User: This site sets two chemical problems side by side. One part is greasy: an exposed strand of isoleucine, valine and alanine whose backbone can pair with a binder strand. Next to it lies a helix carrying lysine, arginine and histidine, with another arginine on a nearby strand. A binder has to satisfy both the oil and the positive charge. The target is an LLM class flavin-dependent oxidoreductase from Actinomycetes, and the binder is an 84-residue minibinder.

Target sequence: MVDRLLAGDASDHEGRHYRFHDAATTPGPVQARIPIIVAANGPKALAVAARHGDGWVTFPGAASEEEFAAASIERGRVLDRLCQEQNRAPDSLRRILLAYGAISPWSSVDGFSRLVDRYREIGFDEIVCYAPKPDEQAVFEKVVGRLADYR

Starting binder sequence: NRLIITLDDDDFDDVEISVEDDGDTVSSERVSMDMDAVDEIIERFTELDESDEDAVSVRTDDVGAVFYRDADGRLNVQLYPRDS

The predicted pose of the binder on its target:
Amino acid sequence: MVDRLLAGDASDHEGRHYRFHDAATTPGPVQARIPIIVAANGPKALAVAARHGDGWVTFPGAASEEEFAAASIERGRVLDRLCQEQNRAPDSLRRILLAYGAISPWSSVDGFSRLVDRYREIGFDEIVCYAPKPDEQAVFEKVVGRLADYR
Amino acid sequence: NRLIITLDDDDFDDVEISVEDDGDTVSSERVSMDMDAVDEIIERFTELDESDEDAVSVRTDDVGAVFYRDADGRLNVQLYPRDS
Repeated sequence: MVDRLLAGDASDHEGRHYRFHDAATTPGPVQARIPIIVAANGPKALAVAARHGDGWVTFPGAASEEEFAAASIERGRVLDRLCQEQNRAPDSLRRILLAYGAISPWSSVDGFSRLVDRYREIGFDEIVCYAPKPDEQAVFEKVVGRLADYR
Repeated sequence: NRLIITLDDDDFDDVEISVEDDGDTVSSERVSMDMDAVDEIIERFTELDESDEDAVSVRTDDVGAVFYRDADGRLNVQLYPRDS
């Protein structure tokens, strides 16, 4: 069983967040030019991402989990349309979810798995998660351990 | 390095421009600007990234920006509002 491996990278700038993405789609470091990442929720900001971005980040702000899920679908649809207007493939941007606020990656191991499955189905390539608080550490360690065990 | 542009909402009151190197924030600036200014800043950054130049500056109606490489070759940004 090899088609859904997750690779985890610790972005250890003061231990502030962790990134998770499919191992089969992880690009190697290509530094021919500096990637441009655009965090954008509204349609004008999404247009900037479609024009210039190598990656797009969406984020919940104050939205509830259900509001954010619905918004993520709509933002992806708007971005698809905007990319077509720019004559670029919609999958030419890496789609990145920033999980904070109502979107909690460390509530339980099953919760993390559901988060990954839900947003992968929506079309996201990567999830950026904040570092666990002390009371979230046990869930975090189980998640990371399960990723390591699938090698 | 990565250039990160954060456009929190569509009124562009609080645009953040950050440069990261290996996950570390090298520089980060926040200022109000419109969408045309964001586009022009990104275009000027791309010119620097594709060139041998050590620095590029841009002025828009809303904001000035300087992208430059420090002594270690790391990319930095500085923004200055047009009006105080």

Model: One caution first: nobody has made or tested any of these binders, so the structures and the binding effects alike are computed. The starting design is the current lead, and each variant is compared with whichever design leads at the time.

User: Does R2Y + L3A + T25H + E43S bring about stronger predicted binding than that of the current lead?

Model: No, binding is predicted to weaken greatly. In the lead, binder R2 sits on the first strand against target I37, uncomfortably near the like charge of target R19. Y2 hydrogen-bonds to R19 instead and rests on P35. A3 keeps its backbone pairing with P35 and I37 but loses L3's contact with I36, and S43 nearly loses H52. H25, like T25, has no steady contact. The lost greasy surface at position 3 may contribute, though the four mutations can't be separated.

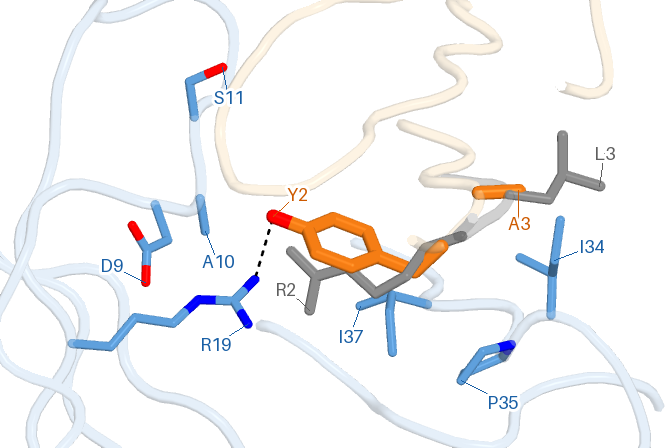
R2Y and L3A beside target R19, I34, P35 and I37, with the old side chains in gray, the new ones in orange and the target in blue. The close-ups each come from a single predicted structure, whose polar contacts are dashed; a bond that most other predictions lack is treated as absent in the text.

User: Predict the consequence of I5K + D10E + M35R for target engagement.

Model: Probably much weaker engagement. In the lead, I5 pairs through its backbone with target I37 and A39, the loop residue D10 bonds to the backbone of K44 and A45, and M35 on the first helix lies against K44 and V48. The variant's modelled pose is too uncertain to read new contacts from. K5 and R35 do add positive charge to a binder facing a positive patch, which may hurt.

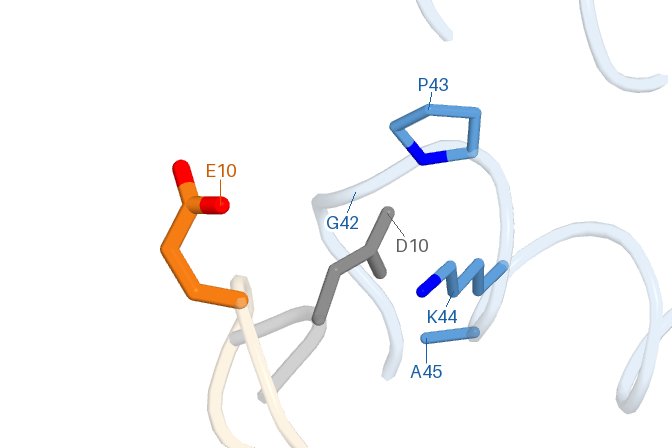
D10E near target G42, P43, K44 and A45, with the variant laid onto the earlier design's pose.

User: Can you tell me, is the D24E + T25S + I42W variant predicted to be better, worse, or the same as the current lead?

Model: Much worse, by prediction. I42, on the first helix, touches target H52 in the lead, while D24 and T25 on the third strand have no steady contact. Here too the pose is unreliable, so the contacts don't explain the drop.

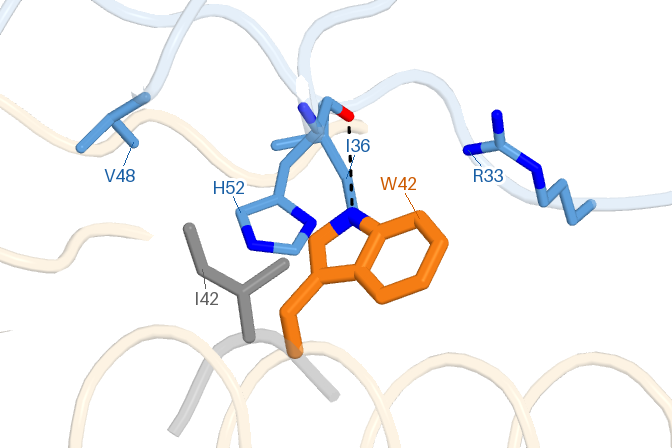
I42W near target R33, I36, V48 and H52.

User: True or false: T6V + F12Q + F45V + D49E makes a weaker predicted binder.

Model: True, it is predicted to become weaker. V6 still touches target A39, and E49 keeps D49's contacts with R33 and I34, including the bond to I34's backbone. But Q12 loses K44, V45 loses I34 and I36, and D10 lets go of its loop contacts as the pose shifts. A likely factor is the loss of two aromatic side chains from the interface.

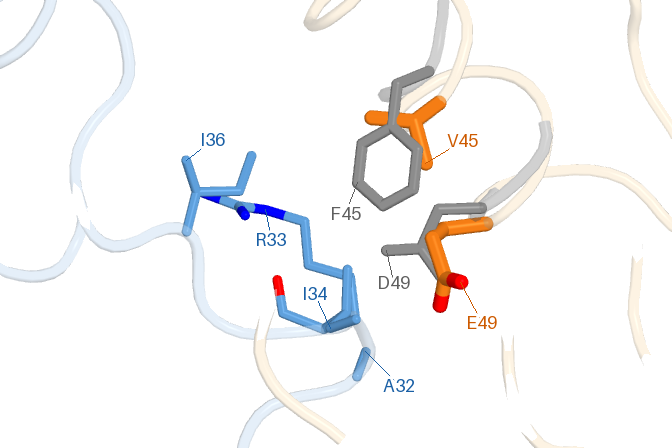
D49E and F45V near target R33, I34 and I36.

User: With the starting design still the current lead, does L7E + F12G + D24E give stronger predicted binding?

Model: No, binding is predicted to weaken. L7 fills a greasy pocket formed by target V38, A45 and V48. E7 keeps the backbone pairing with A39 and reaches the backbone of N41 and G42, but of the pocket it touches only A45. G12 loses K44, and so does D10, although binder D34 gains a salt bridge there. E24 touches nothing steadily. A charged side chain probably suits that pocket poorly.

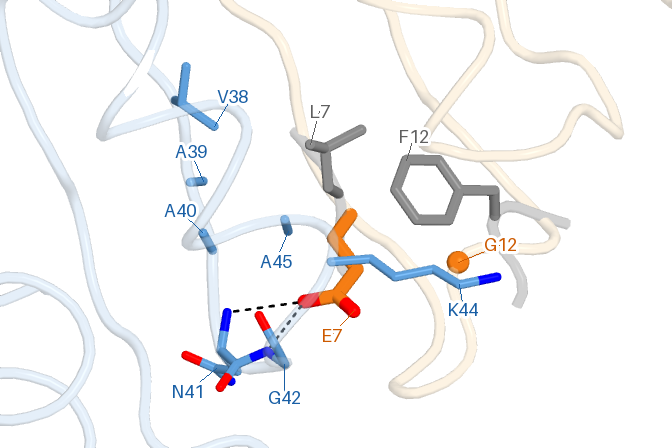
L7E and F12G near target V38, A39, G42, K44 and A45.

User: What is the predicted consequence of D8F + T25E + M35D + E43Q for target engagement?

Model: Probably no real change in engagement. D35 trades M35's contact with target V48 for a salt bridge with K44. F8 holds F59 only weakly, Q43 loses H52, and E25 makes no steady contact. The new opposite-charge pairing may offset the losses. The starting design stays in the lead.

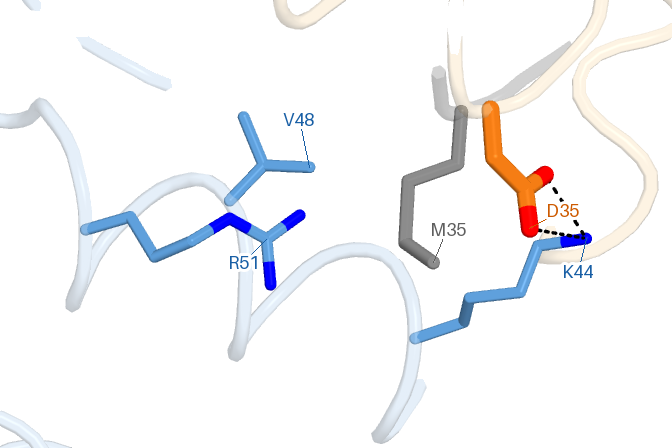
M35D near target K44, V48 and R51.

User: Is R2M + T6V + D8L + E16V predicted to be better, worse, or the same?

Model: Far better, by prediction, and it becomes the current lead. The first strand slips by one residue: I4, V6 and L8 now do the backbone pairing that L3, I5 and L7 did. L8 takes over the pocket of target V38, A45 and V48, where D8 had touched only F59. M2 lies on I34, and the like charge near R19 is gone. V16 has no steady contact. Placing leucine where the pocket now falls is a plausible reason, but no single mutation can be credited.

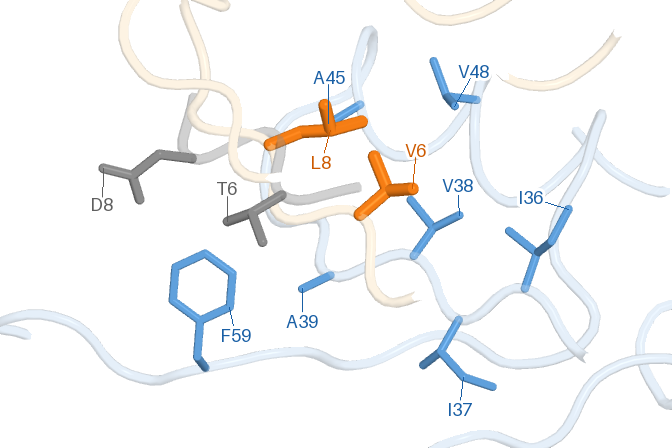
D8L and T6V near target I37, V38, A39, A45, V48 and F59.

User: On this new lead, true or false: N1Q + I4L + I5V makes a weaker predicted binder.

Model: False; its predicted binding barely shifts. L4 keeps I4's backbone pairing with target P35 and I37 and its contact with I36. V5 grazes I37 just as I5 did, and Q1 only grazes Q31 and P35. These are swaps between similar greasy side chains, which fits a flat result. The lead doesn't change.

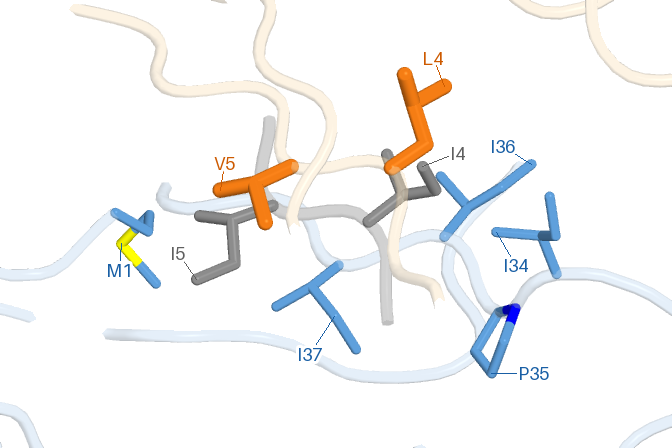
I4L and I5V near target I34, P35, I36 and I37.

User: Does I4L + I41L + A65V bring about stronger predicted binding than the current lead?

Model: Yes, stronger binding is predicted, and this variant takes the lead. L4 again reproduces I4's contacts, while L41 on the helix and V65 on the fifth strand have no steady contact with the target. Binder I42 gains I36 as F45 loses it. The contacts don't explain the gain.

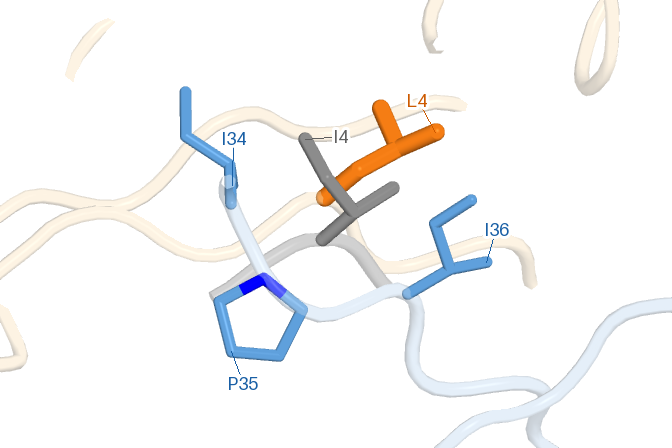
I4L near target I34, P35 and I36.

User: Predict the consequence of L7H + F12L + G23P + D39T, made on that lead.

Model: Probably much weaker engagement. H7 still touches target A39 and F59. L12, however, keeps only a slight hold on A45 where F12 covered K44, A45 and V48, and T39 gives up D39's salt bridge with R51 and its bond to H52. P23 loses a faint touch on H17. Losing the negative charge opposite R51 probably costs something.

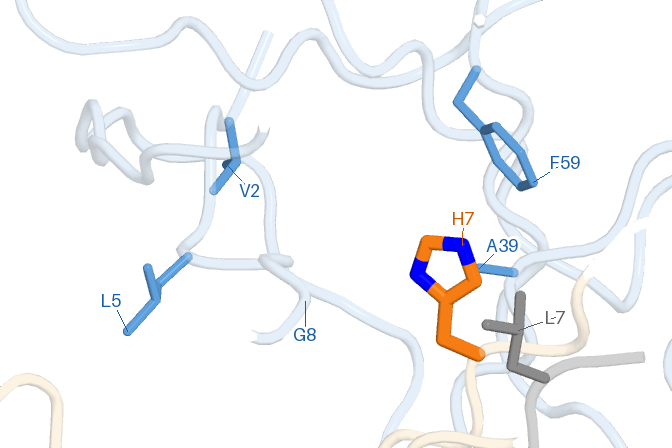
L7H near target A39 and F59.

User: Is L3T + F12I + F45V + D49V predicted to be better, worse, or the same as the current lead?

Model: Worse, by prediction. T3 holds target P35 and I37 as L3 did. I12 loses K44, A45 and V48, and V45 keeps only a trace of I34. V49 still lies on R33 and I34 but cannot make D49's side-chain bond to I34's backbone. That lost polar contact and the smaller side chains at 12 and 45 may all contribute.

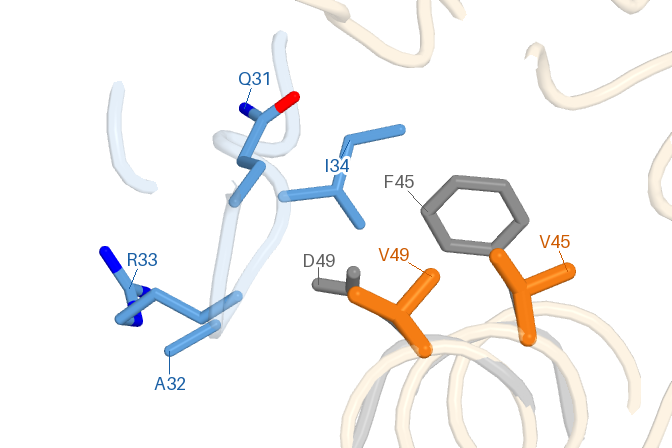
D49V and F45V near target R33 and I34, with the old binder laid onto the new pose.

User: True or false: L4F + L7F + F45Q makes a weaker predicted binder.

Model: True, it is predicted to become much weaker. F4 keeps L4's contacts, and F7 still touches target A39 but swaps F59 for L6. Q45 stays on I34 and bonds to its backbone, yet D49 loses I34 altogether as the pose shifts. The disturbed pose may matter more than any one contact, but these contacts don't settle it.

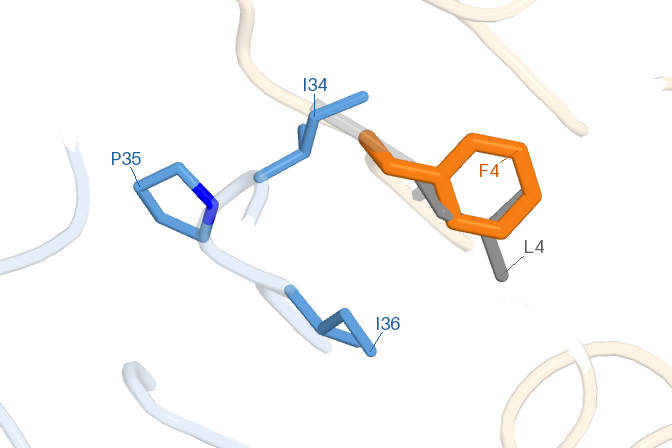
L4F near target I34, P35 and I36.

User: Does V16L + E20S + F45L + L75I give stronger predicted binding than the current lead?

Model: No, binding is predicted to weaken. On the second strand, E20 forms a salt bridge with target R19, and S20 cannot. I75 loses I34, while L45 keeps it. The variant also gains contacts: L16 on D3, T25 with the backbone of A7, and a salt bridge between binder R30 and D3. They evidently don't compensate, and the lost charge pairing at R19 is a likely factor.

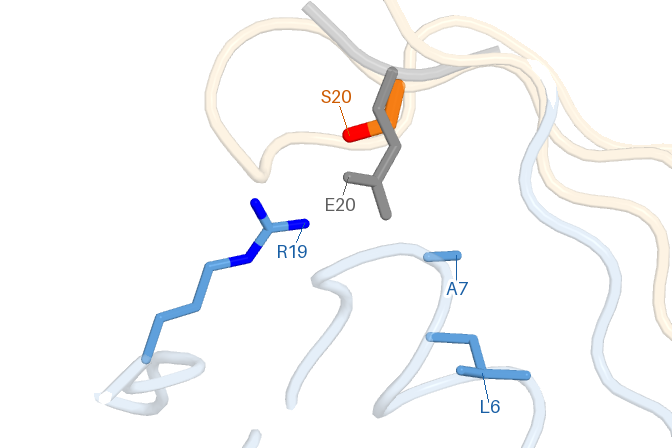
E20S near target L6, A7 and R19.

User: Predict the consequence of L7A + L8W + E20W for target engagement.

Model: Probably weaker engagement. W8 keeps the pairing with target A39 and touches A45 and V48, but loses V38. A7 loses F59 and most of A39. W20 lies against R19 without E20's salt bridge. The pocket may fit leucine better than bulky tryptophan, though the other two mutations cloud that reading.

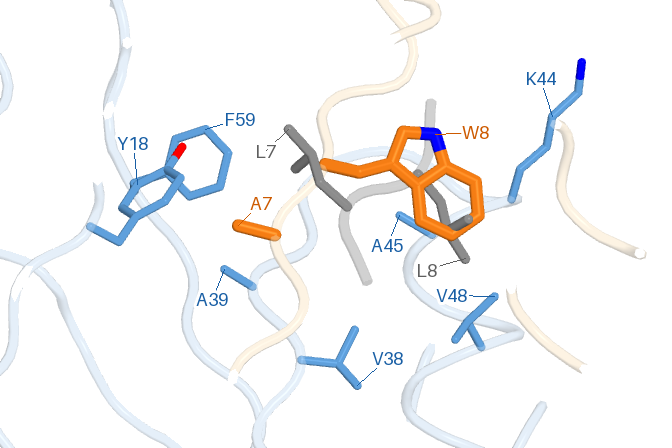
L8W and L7A near target V38, A39, A45, V48 and F59.

User: Is L3E + L7E + F12G + V56T predicted to be better, worse, or the same as the current lead?

Model: About the same, by prediction, so the lead stays put. E3 adds salt bridges with target R19 and R94 while keeping P35 and I37. E7 keeps A39 but loses F59, G12 loses all of F12's contacts, and T56, like V56, touches nothing steadily. The new charge pairing may pay for what is lost.

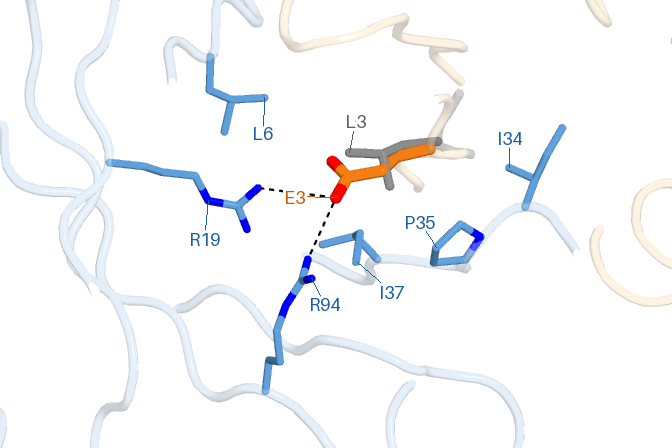
L3E near target R19, P35, I37 and R94.

User: True or false: L4M + L8T + D10N + E43M makes a weaker predicted binder.

Model: True, it is predicted to become weaker. T8 leaves the pocket of target V38, A45 and V48 and only grazes F59. M4 loses its backbone pairing, N10 keeps K44's backbone but not A45's, and M43 holds H52 less firmly. The strand's pairing shifts too. Small, polar threonine is probably a poor filler for a greasy pocket.

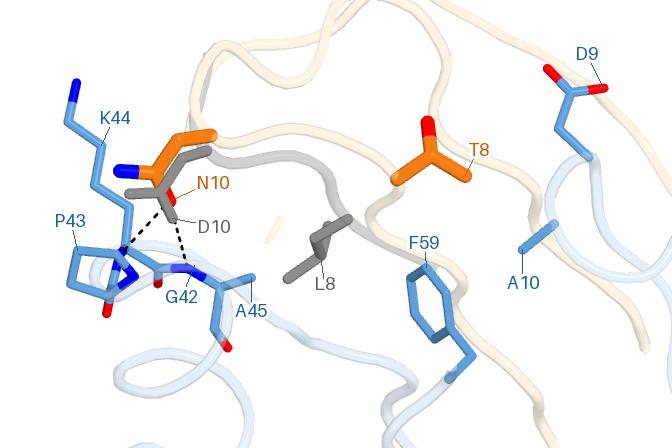
D10N and L8T near target G42, K44, A45 and F59.

User: Which design is best overall, then?

Model: The one carrying R2M + I4L + T6V + D8L + E16V + I41L + A65V, which is predicted to bind far better than the starting design.

Final binder sequence: NMLLIVLLDDDFDDVVISVEDDGDTVSSERVSMDMDAVDELIERFTELDESDEDAVSVRTDDVGVVFYRDADGRLNVQLYPRDS

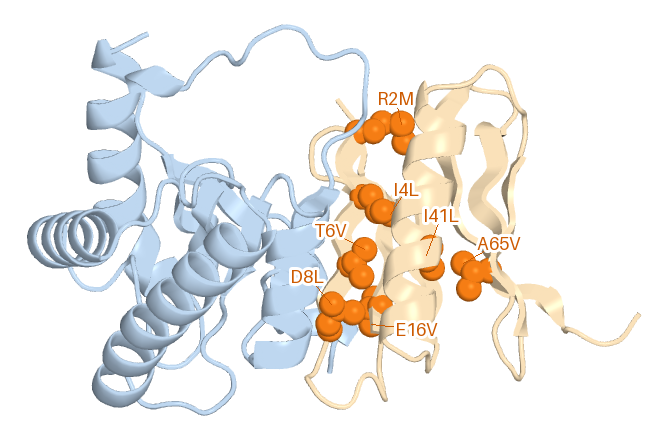
The whole final complex, with the target in pale blue, the binder in pale orange and the side chains that differ from the start as orange spheres.

User: What does this target want from a binder?

Model: The predictions favor a greasy first strand paired with target P35, I37 and A39. Position 8 carries the pocket of V38, A45 and V48 and seems to want leucine; variants with tryptophan or threonine there fare worse. Position 4 accepts isoleucine or leucine.

Around that strand, the predictions favor negative charge facing the target's positive residues: E20 toward R19, and D39 toward R51. D10 and D49 also hold backbone on the target's loops. Glutamate at 3 and aspartate at 35 appear tolerable, each finding a positive partner, whereas added positive charge looks risky.

F45 is best kept, since every variant that replaces it scores lower in the predictions, though always alongside other mutations. F12 is less certain: most replacements accompany losses, yet glycine appears in one variant that holds level. E43 also looks negotiable. Because the mutations came in groups, these are leanings rather than rules.